# Recognition of ubiquitinyl hydrolase 1 by an antibody Fv

The target, ubiquitinyl hydrolase 1 from Streptococcaceae (possibly a single domain): MEERFTDLCTAHKLANIFEYEPKTVQNYISQMRRDPEYGKYVVGPRRHTMVSYAGFYDYWISKGEKQREML

The starting Fv (heavy chain HC and light chain LC, each numbered sequentially; residues without a chain label are the target's): VH: QVQLQESGPGLVKPSETLSLTCTVSGGSISSSVYYWGWIRQPPGKGLEWIGSIFNGEGTNYNPSLKSRVTISVDTSKNQFSLKMNSMTAADTAVYYCARADIRVRPKLKRPAGAHIDYWGQGTLVTVSS VL: QSALTQPPSVSGAPGQRVAISCTGSSANFGVGYTIHWYQQLPRTAPKLLIYGNSVRPSGVPDRFSGSQSGTSASLVITGLQPEDEADYFCQSTRPIPANTVFGTGTKVTVL

Computed backbone of the complex, before any changes:
Amino acid sequence: MEERFTDLCTAHKLANIFEYEPKTVQNYISQMRRDPEYGKYVVGPRRHTMVSYAGFYDYWISKGEKQREML
Amino acid sequence: QVQLQESGPGLVKPSETLSLTCTVSGGSISSSVYYWGWIRQPPGKGLEWIGSIFNGEGTNYNPSLKSRVTISVDTSKNQFSLKMNSMTAADTAVYYCARADIRVRPKLKRPAGAHIDYWGQGTLVTVSS
Amino acid sequence: QSALTQPPSVSGAPGQRVAISCTGSSANFGVGYTIHWYQQLPRTAPKLLIYGNSVRPSGVPDRFSGSQSGTSASLVITGLQPEDEADYFCQSTRPIPANTVFGTGTKVTVL
């Protein structure tokens, strides 16, 4: 039995950490879910989505400054 | 303004379990933007991160200590705790509790997270028979 | 996880400039990692000196500055003062402390 992530967050908590609107974080999560590399960090169904904070952070880092500002 | 204070025994016998508590005042342990962690420093030596607790529930531990460390939170007392099993003389150190600010501020153009902004005063734990 | 490498000691006369290096590897430096610095006066707890590679918290004199490039970071103290005699530790971390590591520490001696 193996726990994959110890840093799961709701979109609301990620919004607090990044000082973003929740909608902005939801847009990131939607894009992450479809990404071949980062989709693994998005866990659970659409209505109960949790995201690894480290995974979200790495995805956020992977974007250029302009892309981060547009979302 | 925020203060962290360690409490617990200063002397632990070999093979026994260390139990320390950190009491937080001037702020809430339930905040969503802070990690609460433990760091130790053997006398005359450097700092070693032990572990932290995220969001009141998610724990992360130093891999070299993971098998014998547990960190937990008691929100009703505004406290978090460290338990470390199977203590040996090599575990003699000053133990600090700490608060880390994990916010990422995009306008700074660089991540500025997980810096420790408040440290407890430290408590010496000696492992001796 | 290996500790970050710092010189064991540096020294300078009052008014001089000293620099403390902090060196890691691609496994604990670079993209997504941030460097923080802590000052530890004798027999006291560490305190935050520099965070986010180069940001000074309120109350830290501007003679302290930090920088980062590649797998190395530097803390510079200009106009060295007797009260700067302390141990200095770098920390490299992602926002999740599971990837955090401290440097070996540098003792600054004021001559």

All structures and binding outcomes here are computational predictions, not assay results.

## Contacts around target W60 and D7

In trial 1, HC P106I + LC G32L yields a binder predicted to be looser than the starting design. In CDR-H3, isoleucine keeps proline's contacts with target Y20 and W60 and adds F18. In CDR-L1, leucine reaches D58 and I61, but the backbone hydrogen bond to Y57 disappears. The added bulk may not repay that loss.

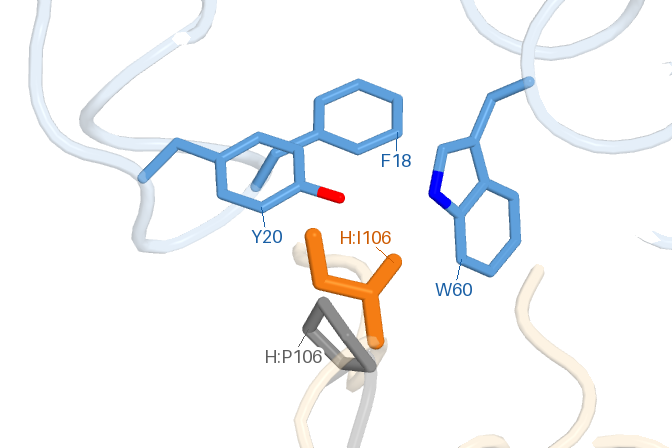
HC P106I beside target F18, Y20 and W60, with the old side chain gray, the new one orange and target residues blue. Dashes in these pictures mark polar contacts in a single prediction; the discussion ignores those that don't recur across predictions.

In trial 2, HC N55G + HC N60Y is expected to leave binding about as it is. These CDR-H2 edits give up hydrogen bonds to target K13 and T6, while the tyrosine lies against D7 and hydrogen-bonds to it. Gains and losses may cancel; the starting design remains the current lead.

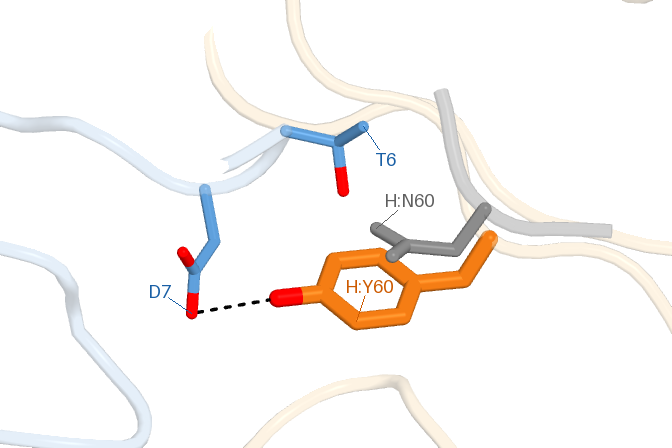
HC N60Y with target T6 and D7.

If HC I102V + HC V104L + HC P106Y is applied, in trial 3, predicted binding falls sharply. The original CDR-H3 residues cover a hydrophobic surface of target I17, F18, Y20, Y53, Y57 and W60. The variant cannot be placed reliably, suggesting that shape matters here as well as hydrophobicity.

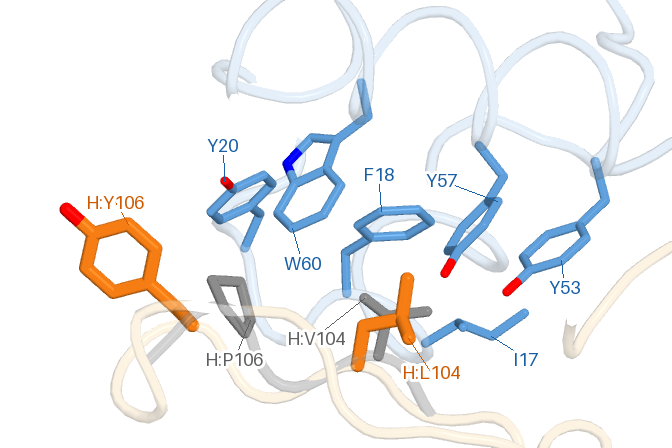
HC V104L + HC P106Y with target I17, F18, Y20, Y53, Y57 and W60.

## The flanks at target K13, E19 and I61

Trial 4 changes the binder by HC Y35E + LC V31R, and predicted binding improves. In CDR-H1, a tyrosine that only grazed target D7 gives way to a glutamate that forms a salt bridge with K13. The longer LC R31 rests against I61, and the HC S32 backbone gains a hydrogen bond to K13. Charge pairing plausibly helps, though neither edit is tested alone. This design becomes the current lead.

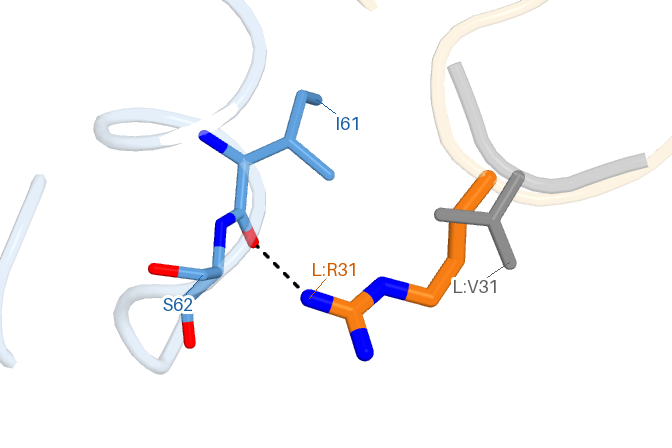
LC V31R near target I61 and S62.

In trial 5, HC G58L + HC R105G yields a much looser predicted binder. The edits add bulk near target T6 and remove the arginine that pairs with E19. No dependable pose emerges to show which matters more.

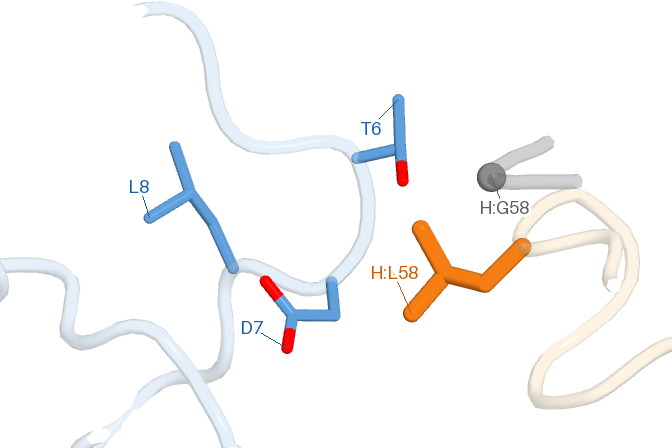
HC G58L near target T6, D7 and L8.

In trial 6, LC G32D + LC Y33M is expected to weaken binding greatly. The binder shifts, losing the LC G32 backbone hydrogen bond to target Y57, and the methionine finds no lasting partner. The aspartate meets Y53 and A54 but lies near D7, where like charges probably repel.

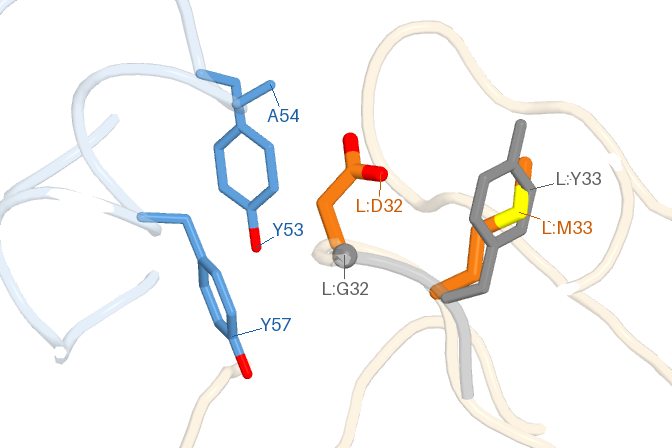
LC G32D + LC Y33M with target Y53, A54 and Y57, the old binder overlaid on the new pose.

With HC F54R + HC R105N, in trial 7, predicted binding drops steeply. The CDR-H2 phenylalanine lay against target D7, C9, K13 and Y53; arginine instead brings positive charge close to K13. The short, neutral asparagine cannot keep the E19 salt bridge. Both edits appear to spoil the charge match.

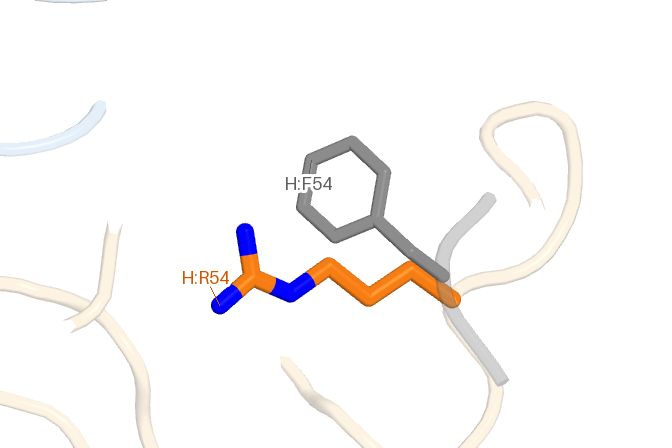
HC F54R, with the old binder overlaid on the new pose.

Trial 8 introduces HC N60G + HC V104L + HC R105A, and a large predicted impairment follows. Glycine gives up only a glancing contact with target T6. Leucine keeps the backbone hydrogen bond to I17 but loses Y57, alanine abandons E19, and the binder shifts. Every variant replacing HC R105 fares badly, though always alongside other edits.

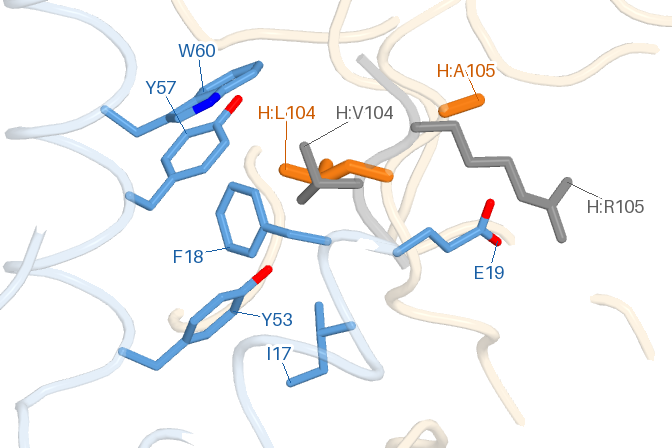
HC V104L + HC R105A with target I17, F18, E19, Y53, Y57 and W60.

In trial 9, HC F54S + HC G58I + LC R31F yields a far looser modelled binder. The isoleucine reaches target D7, and the new phenylalanine spreads over I61, S62 and E65. Serine, however, keeps almost none of HC F54's contacts, and neighboring hydrogen bonds to K13 vanish. Peripheral gains seem unable to replace that cluster.

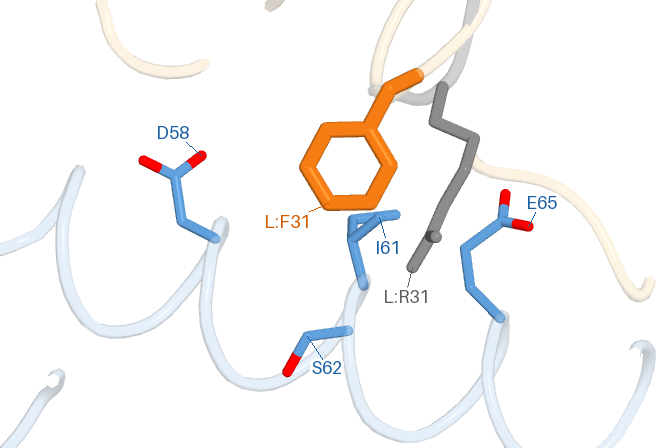
LC R31F with target D58, I61, S62 and E65.

In trial 10, HC G58S + LC R31T is expected to reduce binding severely. Threonine lacks the reach of the arginine that rested on target I61, and serine may restrict a backbone that needs glycine. Without a credible pose, both explanations remain tentative.

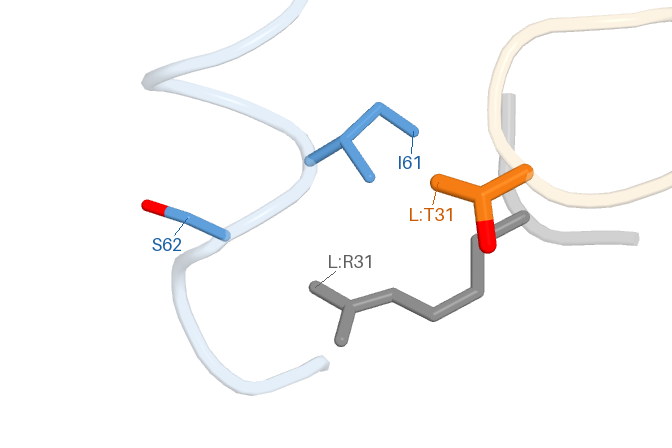
LC R31T near target I61 and S62, the variant overlaid on the earlier pose.

## CDR-H3 and its neighboring loops

If HC P106V + LC R94H is applied, in trial 11, predicted binding goes down markedly, and the complex is too uncertain to interpret. The proline touched target Y20 and W60, while the CDR-L3 arginine touched Y57 and paired with D58. Histidine, shorter and mostly neutral, is unlikely to sustain that salt bridge.

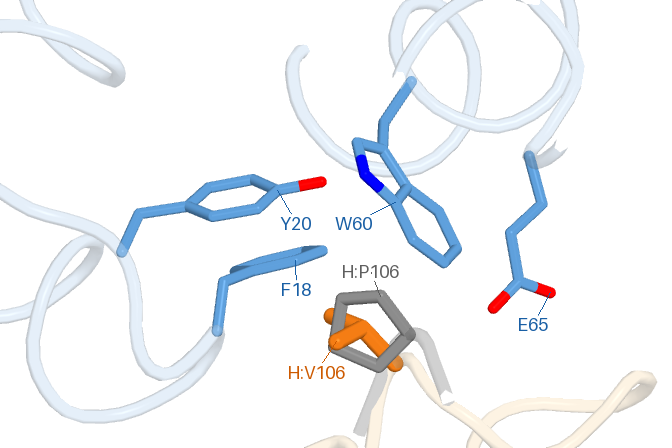
HC P106V with target F18, Y20, W60 and E65.

Trial 12 makes HC S32R + HC G58N + HC P106L, and predicted binding suffers heavily, with no trustworthy placement. The serine had hydrogen-bonded to target N16 and, through its backbone, K13. Every variant replacing HC G58 or HC P106 loses ground, perhaps because these residues set loop shape, but none isolates them.

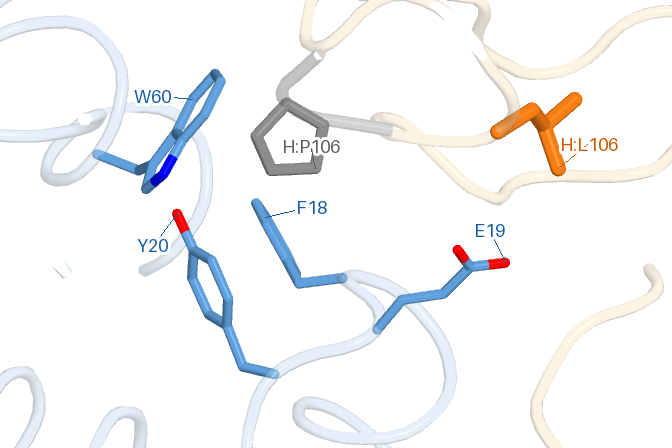
HC P106L with target F18, E19, Y20 and W60, the variant overlaid on the earlier pose.

In trial 13, HC P111I + HC A112S + LC V55N yields a tighter predicted binder. Isoleucine keeps proline's contact with target W60 but leaves Y57; the other edited residues make no lasting contact. The binder shifts: HC R103 forms a salt bridge with E19 and HC V104 settles against I17, while HC S32 loses its hydrogen bonds. The benefit may come from this repositioning. The design becomes the current lead.

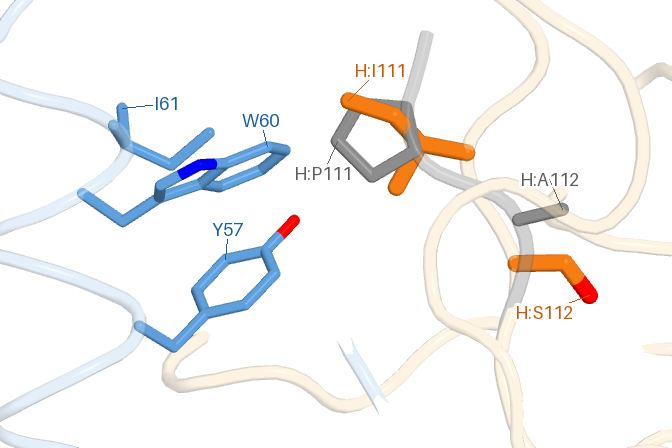
HC P111I + HC A112S with target Y57, W60 and I61.

In trial 14, HC V33Q + HC R103S is expected to weaken binding substantially. Glutamine gains a hydrogen bond to the target N16 backbone, and serine bonds to E19 and the I17 backbone. The salt bridge to E19 is gone, however, and neutral bonds may be poor substitutes.

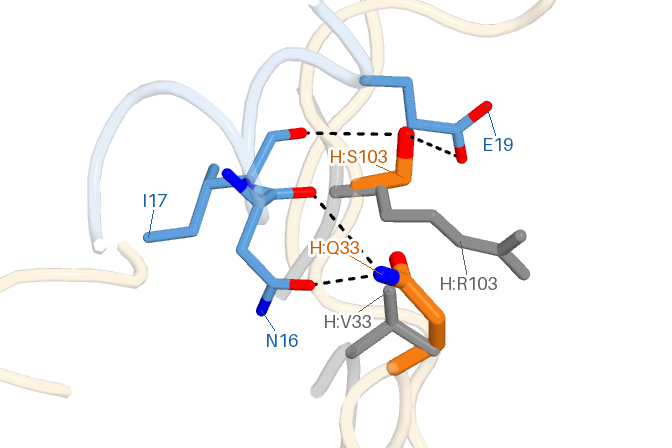
HC R103S + HC V33Q with target N16, I17 and E19.

## The rim and the target Y53 surface

With HC G56V + HC R110K, in trial 15, predicted binding goes down. Neither position holds the target before or after, so direct contacts do not explain it. The binder shifts, regaining the HC S32 hydrogen bonds but loosening CDR-H3's packing against target I17 and E19.

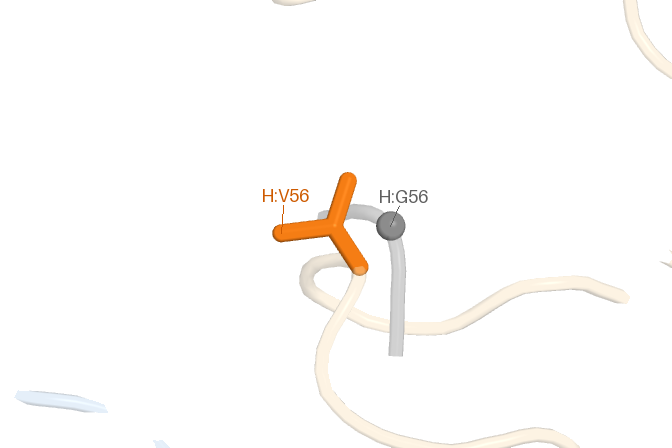
HC G56V, with the old binder overlaid on the new pose.

Trial 16 brings HC S32N + LC G32I, followed by a large predicted impairment. The new side chains meet target N16 and Y57, respectively, but the binder moves and LC R94 loses Y53 and its salt bridge, which in the current lead is with D7. Leucine, aspartate and isoleucine at LC 32 all accompany losses, suggesting little tolerance for a side chain.

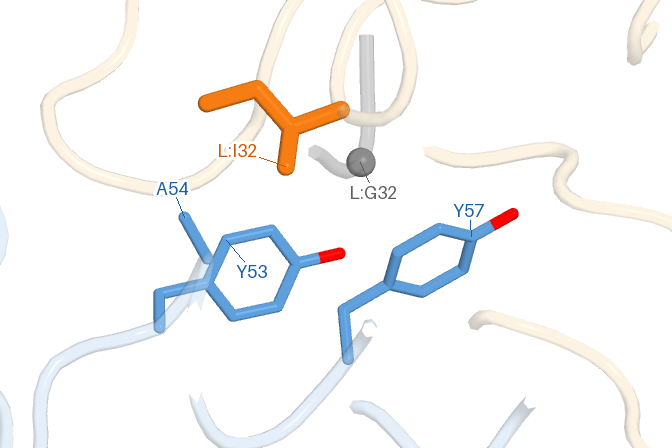
LC G32I with target Y53, A54 and Y57.

In trial 17, HC F54D + LC R94H yields a much looser predicted binder. Aspartate trades ring packing against target K13 for a salt bridge, while histidine keeps Y53 but loses the D7 salt bridge. Even a complementary charge at HC 54 does not rescue this pair of edits.

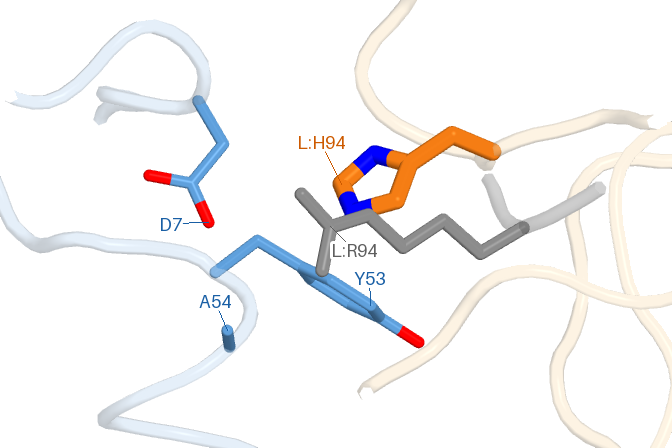
LC R94H with target D7, Y53 and A54.

In trial 18, HC G56V + HC R110K + LC T34S is expected to weaken binding. None of these positions engages the target steadily. The binder shifts much as in trial 15, and HC R103 also loses its salt bridge to E19. Adding LC T34S brings no evident recovery.

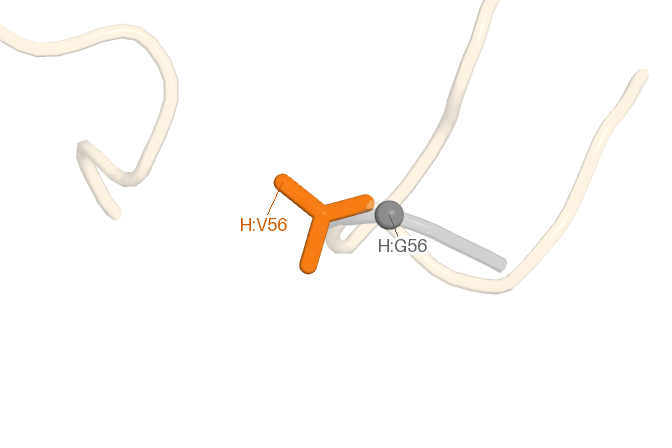
HC G56V in this variant, with the old binder overlaid on the new pose.

## What the target wants

The best design comes from trial 13 and carries HC Y35E + HC P111I + HC A112S + LC V31R + LC V55N. It is predicted to bind far better than the start, with moderate confidence in its interface.

Its sequence: VH: QVQLQESGPGLVKPSETLSLTCTVSGGSISSSVYEWGWIRQPPGKGLEWIGSIFNGEGTNYNPSLKSRVTISVDTSKNQFSLKMNSMTAADTAVYYCARADIRVRPKLKRISGAHIDYWGQGTLVTVSS VL: QSALTQPPSVSGAPGQRVAISCTGSSANFGRGYTIHWYQQLPRTAPKLLIYGNSNRPSGVPDRFSGSQSGTSASLVITGLQPEDEADYFCQSTRPIPANTVFGTGTKVTVL

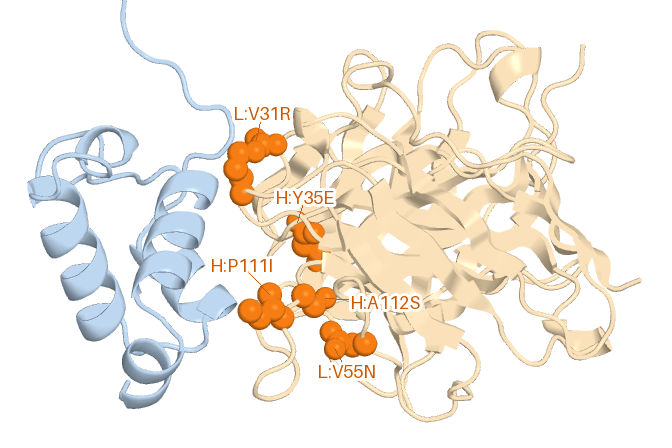
The final complex, with the target pale blue, the binder pale orange and side chains that differ from the start as orange spheres.

The predictions favor a closely fitted hydrophobic center. HC I102, HC V104 and HC I111 cover target I17, F18 and W60, with a backbone hydrogen bond from HC V104 to I17. LC P95 and LC I96 cover I17 and Y53, and the aromatic HC F54 lies against K13.

Around that center, they favor long, positive side chains facing the target's acids: HC R103 at E19, LC R94 at D7, and HC K109 at E65 and E69. LC R31 rests against A54.

They disfavor like charges near K13 or D7, shortening the interface arginines, and replacing HC F54, HC G58, HC P106 or LC G32. Because edits always come in combination, these preferences remain inferences. Added local contacts often accompany weaker predicted binding, so an edit is best judged by what it preserves across the whole interface.